# Reading an antibody interface with a TusA family protein

The surface covered by this antibody Fv is a stretch of beta strands and neighbouring loops on a sulfurtransferase TusA family protein. Acidic and basic side chains lie close together there, interspersed with hydrophobic ones.

Target sequence: MVIEDIQLRKIDENYYELDVRGMVCPFPQVLISKALKSLTSNEKLEVFIDNPPSVREIPLSLERNGYKVERTKVDENNWKLVVEIKQRQ

Starting design: VH: QVQLVQSGAEVKKPGASVKVSCKAFGYTFTSYYMHWVRQAPGQGLEWVGWIRFDDGLTRYAQKFQGRVTMTRDTSISTAYMELSRLRSDDTAVYYCAREGPGFIRALGSWGQGTMVTVSS VL: DIQMTQSPSSVSASVGDRVTIACQASQYISNSLNWYQQRPGKAPQLLIYKASSLQSGVPSRFSGSGSGTDFTLTINSLQPEDFATYYCQQDYGTRRTFGGGTKLEIK

Backbone model:
């Protein structure tokens, strides 16, 4: 199955949300990567995620690929990742 | 099934404020968007704004900026909408409505509505 | 803000008729368009999301089409319970807007 239509929610100027809760690997990573390709360097992506392996692994992968990632626990089983392109690395 | 139960009808004078509540049952409140939509008698639907429950972020329709405040209390799964400096054309039924389920942004669940009457 | 224009504002039709309701956005909104039904004295109910996806429990006589700026709700073979007011609503921007509504009345 091809994942073609990711609708990002615009929550503010240059600020978008993607909700991947309820998904299992590899779909959170795939959707996050696709979303980031559609953004410019001055835009941020907030990701809501509840898959524990992905919460641990995705920030590491994104940082290796030139993104700055901040992870915040929202509640017992939910996290928020704020992803942006690293400036001048 | 998700159920949204709103507070009862209010009668207010011009210049007063009103605060309407919306309690959600059968759902985790902290993870989703709650919207408020109003409908004046005989008129169409008018979007007032939304609140995001994880951090309380809000967006309001431009005509309500400065007059509306939306809040939530996650411990009791309740959203609030407060409208200040009321005038007669604020008379309407006020609905809360929840997005979802899942990735659906559309308003899939609605409260029963709260009538707010503003009269001198 | 994105303006939503519905037409017609009202329509009279008979049971069994096919009715088409139009909704036009003031700017490109992709498929980010929803349709709601409101029966007299009741809260609105979601019919269609993402322009053409039927909400669970909605009869197949309802269909939605369109993309970009021009959208259509079609009701095939009207039933007595379909006499209601219909609203479109965009969810493309950070702020939502509704169309003015279309009242569907029995002829």
């Amino acid at each position: 199955m091809v994942i073609e239509d990711i609708q990002l929610r615009k929550i503010d100027e240059n600020y978008y949300e993607l909700d991947v809760r309820g998904m299992v690997c590899p779909f959170p990573q795939v959707l996050i990567s696709k979303a980031l390709k559609s953004l410019t360097s001055n835009e941020k992506l907030e990701v809501f995620i509840d898959n524990p392996p992905s919460v641990r692994e995705i920030p590491l992968s994104l940082e290796r690929n030139g993104y700055k990632v901040e992870r915040t626990k929202v509640d017992e089983n939910n996290w928020k990742l704020v992803v942006e392109i690293k400036q001048r690395q | 099934q998700v159920q949204l139960v709103q507070s009862g009808a209010e009668v207010k004078k011009p210049g007063a404020s009103v605060k309407v509540s919306c309690k959600a049952f059968g759902y985790t409140f902290t993870s989703y968007y709650m919207h408020w939509v109003r409908q004046a008698p005989g008129q169409g639907l008018e979007w007032v704004g939304w609140i995001r429950f994880d951090d309380g972020l809000t967006r309001y329709a431009q005509k309500f900026q400065g007059r509306v405040t939306m809040t939530r209390d996650t411990s009791i799964s309740t959203a609030y909408m407060e409208l200040s400096r009321l005038r007669s054309d604020d008379t309407a039924v006020y609905y809360c409505a929840r997005e979802g389920p899942g990735f659906i942004r559309a308003l899939g669940s609605w409260g029963q509505g709260t009538m707010v009457t503003v009269s001198s | 803000d994105i303006q939503m224009t519905q037409s017609p504002s009202s329509v009279s039709a008979s049971v069994g008729d096919r009715v088409t309701i139009a909704c036009q956005a003031s700017q490109y909104i992709s498929n980010s368009l929803n349709w709601y039904q409101q029966r007299p004295g009741k809260a609105p109910q979601l019919l269609i999301y993402k322009a053409s996806s039927l909400q669970s429990g909605v009869p197949s006589r309802f269909s939605g089409s369109g993309s970009g700026t021009d959208f259509t709700l079609t009701i095939n073979s009207l039933q007595p319970e379909d006499f209601a007011t219909y609203y479109c609503q965009q969810d493309y921007g950070t702020r939502r807007t509704f169309g003015g509504g279309t009242k569907l009345e029995i002829k």

All structures and effects on binding come from a computer model's assessment of the interface, not from experiment. Each step is compared with the reference, the best design so far, and its replacements are dropped unless stated otherwise. Numbering runs sequentially along each chain. Binder residues are marked heavy or light; all others belong to the target.

## The CDR-H1 and CDR-H2 face

Problem 1. What happens when heavy Y33K in CDR-H1 is combined with heavy L57D in CDR-H2?

Solution. Predicted binding is far weaker. In the reference, heavy Tyr33 rests against Arg9 and Glu17, hydrogen bonding to the latter, while heavy Leu57 covers Ile11. The variant cannot be placed reliably. Trading packing surfaces for charges is probably costly, though the two effects cannot be separated.

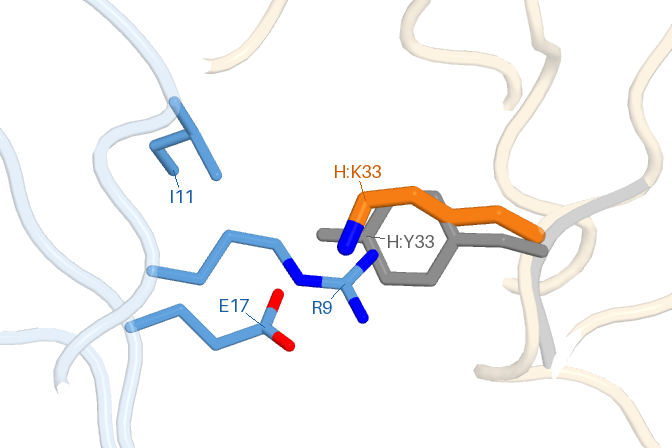
Heavy Y33K is overlaid on the reference pose near target Arg9, Ile11 and Glu17, with the old side chain gray, the new one orange and target residues blue. Only one of the repeated predictions is pictured each time, with dashes for its possible hydrogen bonds; the discussion ignores those that don't recur across predictions.

Problem 2. How does heavy R52I, in CDR-H2, fare alone?

Solution. It is expected to reduce affinity sharply. Heavy Arg52 forms salt bridges with Glu17 and Glu46 and lies against Phe48, despite the like charge of Lys80 nearby. No dependable pose emerges with isoleucine, which is short, uncharged and presumably unable to satisfy the two acids.

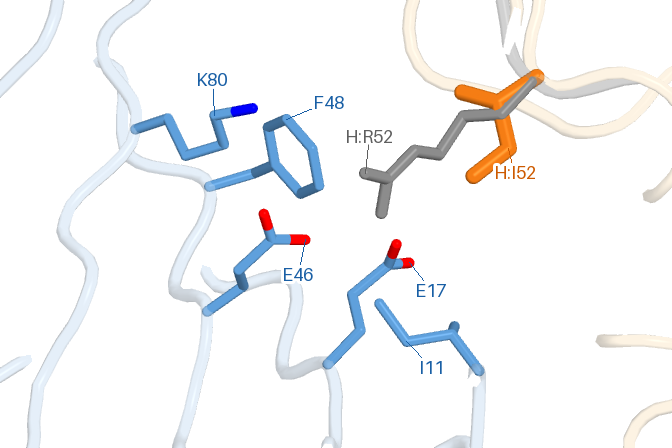
Heavy R52I is superimposed on the reference pose beside target Glu17, Glu46 and Phe48.

Problem 3. What about heavy R52N together with heavy S31D in CDR-H1?

Solution. Computed binding goes down steeply. Heavy Ser31 only grazes Arg21 in the reference, and the variant's placement is uncertain. Asparagine is polar but lacks arginine's charge and reach, so losing the salt bridges could be explanation enough.

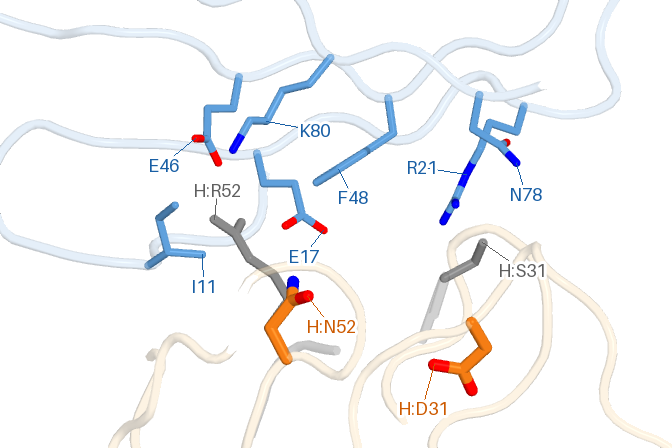
Heavy R52N and S31D are laid onto the reference pose near target Glu17, Arg21 and Glu46.

## Along the target from Gln7 to Asp12

Problem 4. What does light N31S do in CDR-L1?

Solution. This replacement is predicted to be neutral. Light Asn31 brushes Gln7, and serine keeps no consistent contact with the target. So marginal an interaction apparently contributes little here.

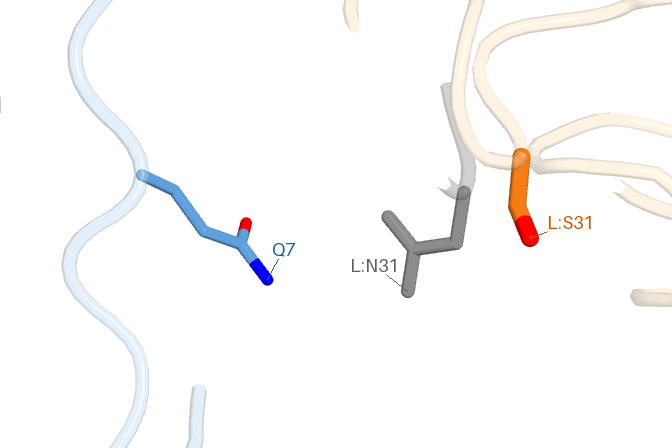
Light N31S appears beside target Gln7.

Problem 5. How does the design respond to heavy S31G plus heavy R59E in CDR-H2?

Solution. The pair is predicted to be strongly deleterious. Heavy Arg59 hydrogen bonds to the Ile11 backbone and forms a salt bridge with Asp12, whereas heavy Ser31 hardly reaches Arg21. The variant has no trustworthy pose. Glutamate would plausibly repel Asp12, although glycine may also loosen CDR-H1.

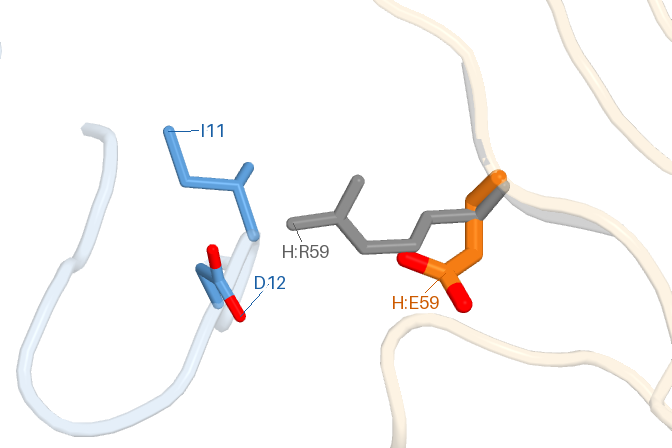
Heavy R59E is overlaid on the reference pose next to target Ile11 and Asp12.

Problem 6. What is the effect of light T94I in CDR-L3?

Solution. Predicted binding is stronger, and this variant becomes the reference. Threonine sits against Lys10 and Ile11; isoleucine keeps both contacts and adds Asp12. Both side chains are beta-branched, but the larger, nonpolar one probably covers this strand more effectively.

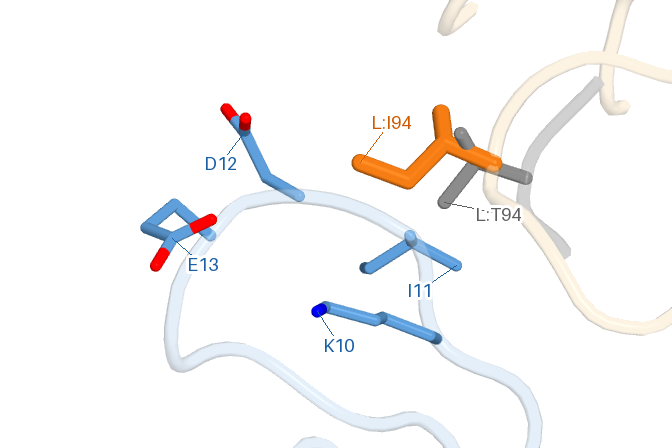
Light T94I is shown with target Lys10, Ile11, Asp12 and Glu13.

Problem 7. What follows from heavy S31T with heavy E99R in CDR-H3?

Solution. Computed binding drops a long way. In this reference, heavy Ser31 hydrogen bonds to Arg21 and heavy Glu99 forms a salt bridge with Arg9. The new contacts cannot be assigned with confidence. Pointing a positive charge at Arg9 is the likelier cause, but this step does not isolate it.

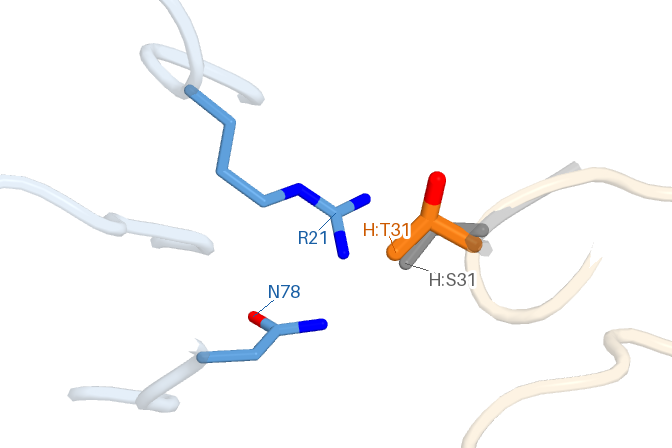
Heavy S31T is superimposed on the reference pose near target Arg21 and Asn78.

Problem 8. How does heavy E99G compare with the reference?

Solution. Predicted binding is much weaker. Glycine cannot form the salt bridge to Arg9, and no reliable complex results. Together with the previous step, this suggests that the acid itself matters, though added loop flexibility could contribute.

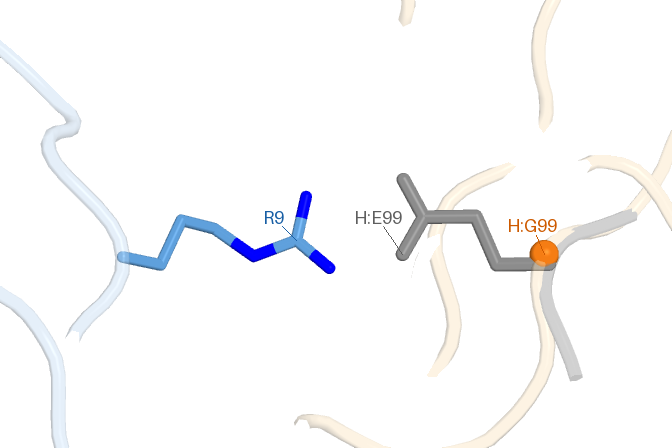
Heavy E99G is laid onto the reference pose beside target Arg9.

Problem 9. What do heavy R52N and heavy R59A do together?

Solution. They are expected to reduce affinity greatly. The two arginines pair with Glu17, Glu46 and Asp12, and without them the binder's position is unresolved. CDR-H2 seems to depend on positive charge facing these acids.

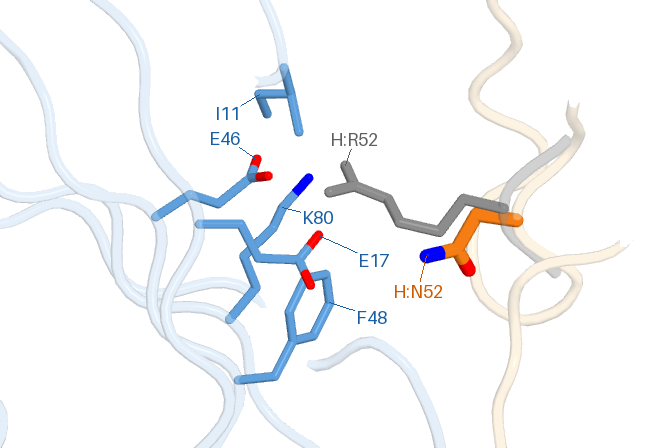
Heavy R52N is overlaid on the reference pose among target Glu17, Glu46 and Phe48.

Problem 10. Where does light I94V leave the design?

Solution. Computed binding is essentially unchanged, so isoleucine stays. Valine touches the same Lys10, Ile11 and Asp12, suggesting that either branched hydrophobic side chain suits this site.

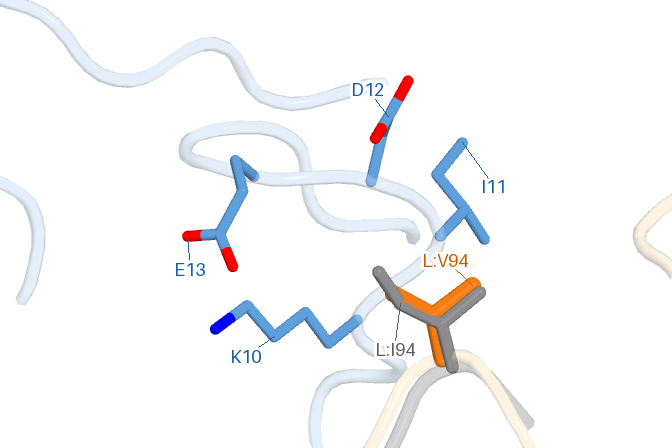
Light I94V appears alongside target Lys10, Ile11, Asp12 and Glu13.

## CDR-H3 and its light-chain neighbours

Problem 11. What results from heavy F103H in CDR-H3 and light S32N in CDR-L1?

Solution. The pair is expected to enhance affinity greatly, and both replacements enter the reference. Heavy Phe103 lies against Asp19 and Met23; histidine contacts Met1, Asp5, Ile6 and Asp19 and hydrogen bonds to the Arg21 backbone. Light Asn32 hydrogen bonds to Gln7, which serine only skims. Light Lys50 also gains a salt bridge with Asp5 and a hydrogen bond to the Glu4 backbone. The added polar contacts probably explain the gain, but neither replacement can claim it alone.

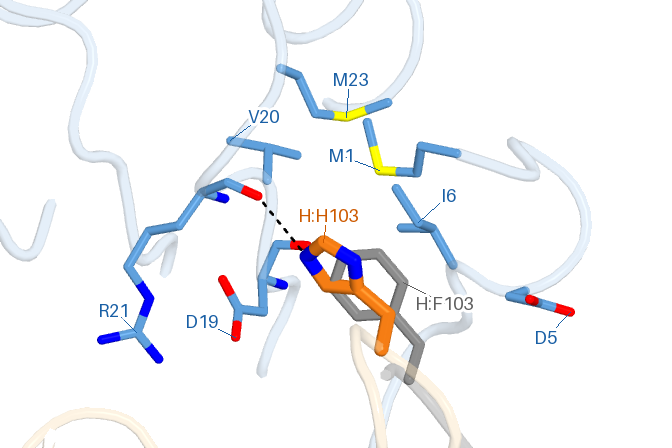
Heavy F103H is shown with target Met1, Asp5, Ile6, Asp19, Arg21 and Met23.

Problem 12. How do heavy S31F and heavy H103I affect the complex?

Solution. Computed binding goes down sharply. Heavy Phe31 leans on Arg21 more than serine does, but heavy Ile103 holds none of histidine's contacts, and light Lys50 loses its links to Glu4 and Asp5. Isoleucine's inability to make a side-chain hydrogen bond is a plausible cause, although phenylalanine may share responsibility.

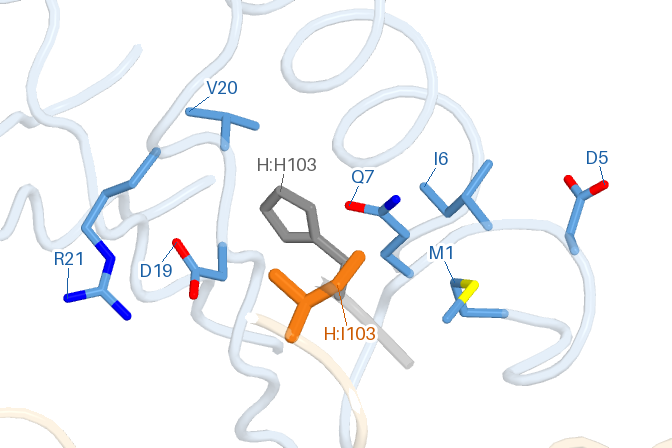
Heavy H103I is drawn near target Asp5, Ile6, Asp19 and Arg21.

Problem 13. What happens when heavy R52I accompanies the framework replacement light Y49K?

Solution. The combination is predicted to be highly deleterious. Light Tyr49 has only a glancing contact with Asp5, while heavy Arg52 still bridges Glu17 and Glu46. No convincing pose is found. Heavy R52I is already very costly alone in step 2, so this says little about the lysine.

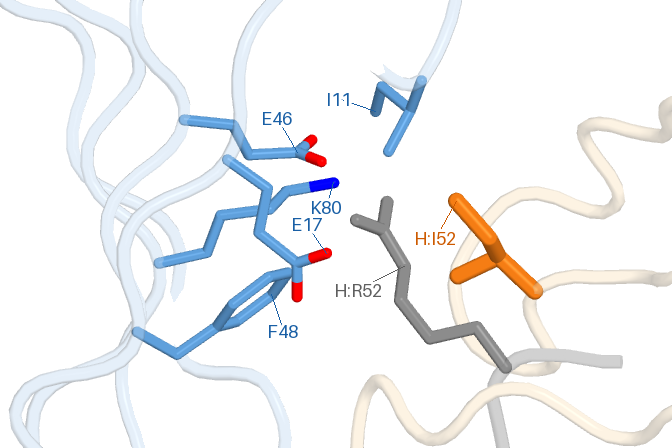
Heavy R52I appears with target Glu17, Glu46, Phe48 and Lys80.

## Around target Arg9 and Glu17

Problem 14. What comes of heavy W50Y in CDR-H2 with light R96Y in CDR-L3?

Solution. Computed binding goes up, and both replacements are carried forward. Light Arg96 holds a positive charge near Arg9, whereas tyrosine offers it a hydrogen bond. Heavy Tyr50 keeps little of tryptophan's contact with Ile11.

Elsewhere, heavy Arg52 gains a hydrogen bond to Tyr15, and heavy Phe53 settles against Arg21 and Phe48. Three interactions disappear: heavy Asp54's salt bridge with Arg21, heavy His103's contact with Ile6 and light Lys50's hydrogen bond to Glu4. Relieving repulsion at Arg9 is a reasonable explanation, but neither replacement is tested separately.

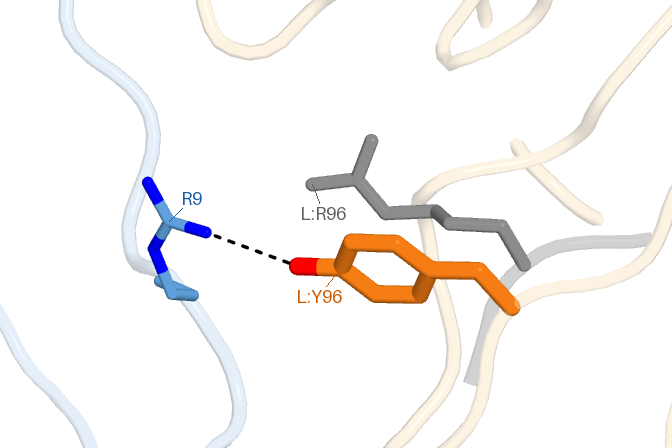
Light R96Y is shown beside target Arg9.

Problem 15. How does heavy R105D in CDR-H3 fare with light I94Y?

Solution. Predicted binding is far weaker. Heavy Arg105 hydrogen bonds to the Leu8 backbone and lies along Arg9 despite their like charges; aspartate forms a salt bridge with Arg9 instead. Light Tyr94 keeps isoleucine's contacts and adds Glu13, and heavy Asp54 regains its bridge to Arg21. These apparent gains do not explain the result. The cost may lie in losing the Leu8 bond, heavy Arg52's bond to Tyr15 and heavy Phe53's packing against Arg21 and Phe48.

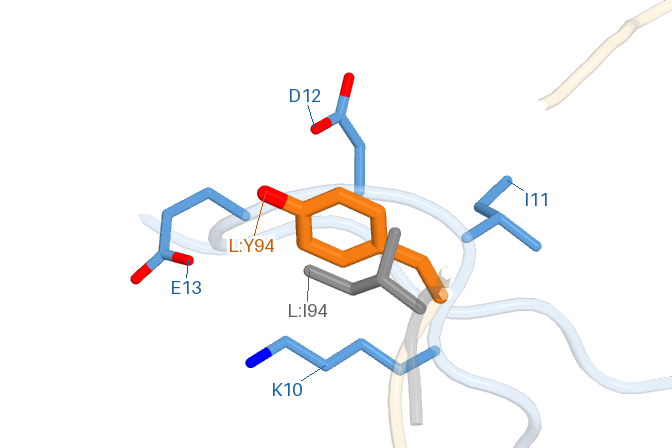
Light I94Y is drawn with target Lys10, Ile11, Asp12 and Glu13.

Problem 16. What does heavy R52M do alone?

Solution. It is expected to reduce affinity severely. Arginine engages Tyr15, Glu17, Glu46 and Phe48, while the methionine variant cannot be positioned reliably. Methionine is long and flexible but uncharged, so length alone appears insufficient.

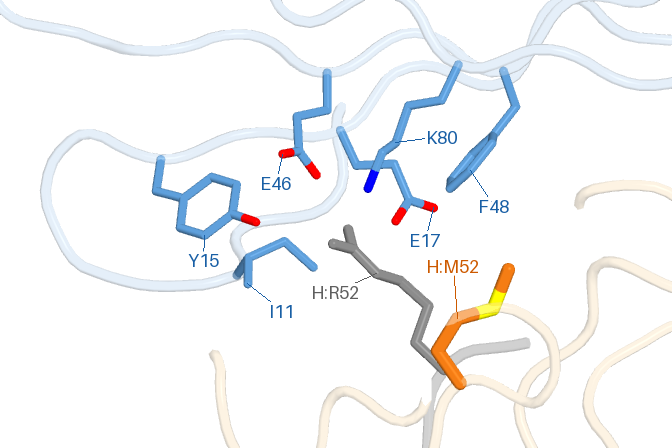
Heavy R52M is overlaid on the reference pose near target Tyr15, Glu17, Glu46 and Phe48.

## The whole interface

The best design overall comes from step 14, with predicted binding far stronger than at the start and a confidently modelled interface. It carries heavy W50Y and F103H, and light S32N, T94I and R96Y.

Final design: VH: QVQLVQSGAEVKKPGASVKVSCKAFGYTFTSYYMHWVRQAPGQGLEWVGYIRFDDGLTRYAQKFQGRVTMTRDTSISTAYMELSRLRSDDTAVYYCAREGPGHIRALGSWGQGTMVTVSS VL: DIQMTQSPSSVSASVGDRVTIACQASQYISNNLNWYQQRPGKAPQLLIYKASSLQSGVPSRFSGSGSGTDFTLTINSLQPEDFATYYCQQDYGIRYTFGGGTKLEIK

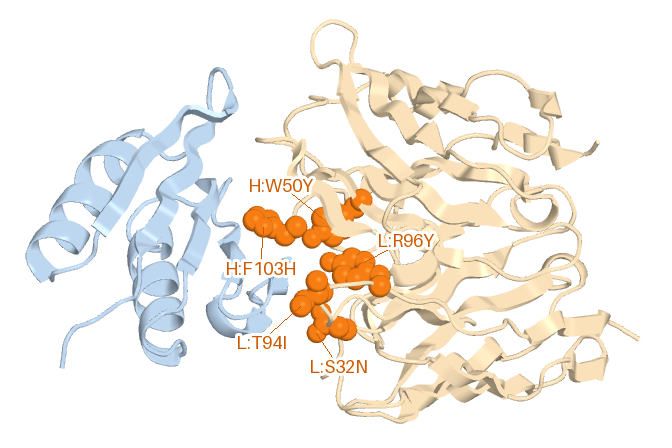
The final complex shows the target in pale blue and the binder in pale orange, with side chains that differ from the start as orange spheres.

The predictions favor arginine at heavy 52, facing Glu17 and Glu46, and glutamate at heavy 99, facing Arg9. They also favor a branched hydrophobic residue, isoleucine or valine, at light 94 along Lys10 to Asp12. Single replacements support all three preferences.

Paired replacements point less directly to arginine at heavy 59 and 105, tyrosine at heavy 33 and leucine at heavy 57. They also suggest hydrogen-bonding partners: histidine at heavy 103 for the Asp19 and Arg21 backbone, asparagine at light 32 for Gln7, and tyrosine at light 96 for Arg9.

The changes to avoid, on these predictions, are neutralizing or reversing the central salt bridges, putting charges at the heavy 33 and 57 packing sites, and giving up hydrogen bonds to the target's backbone, even in exchange for a new charge pair.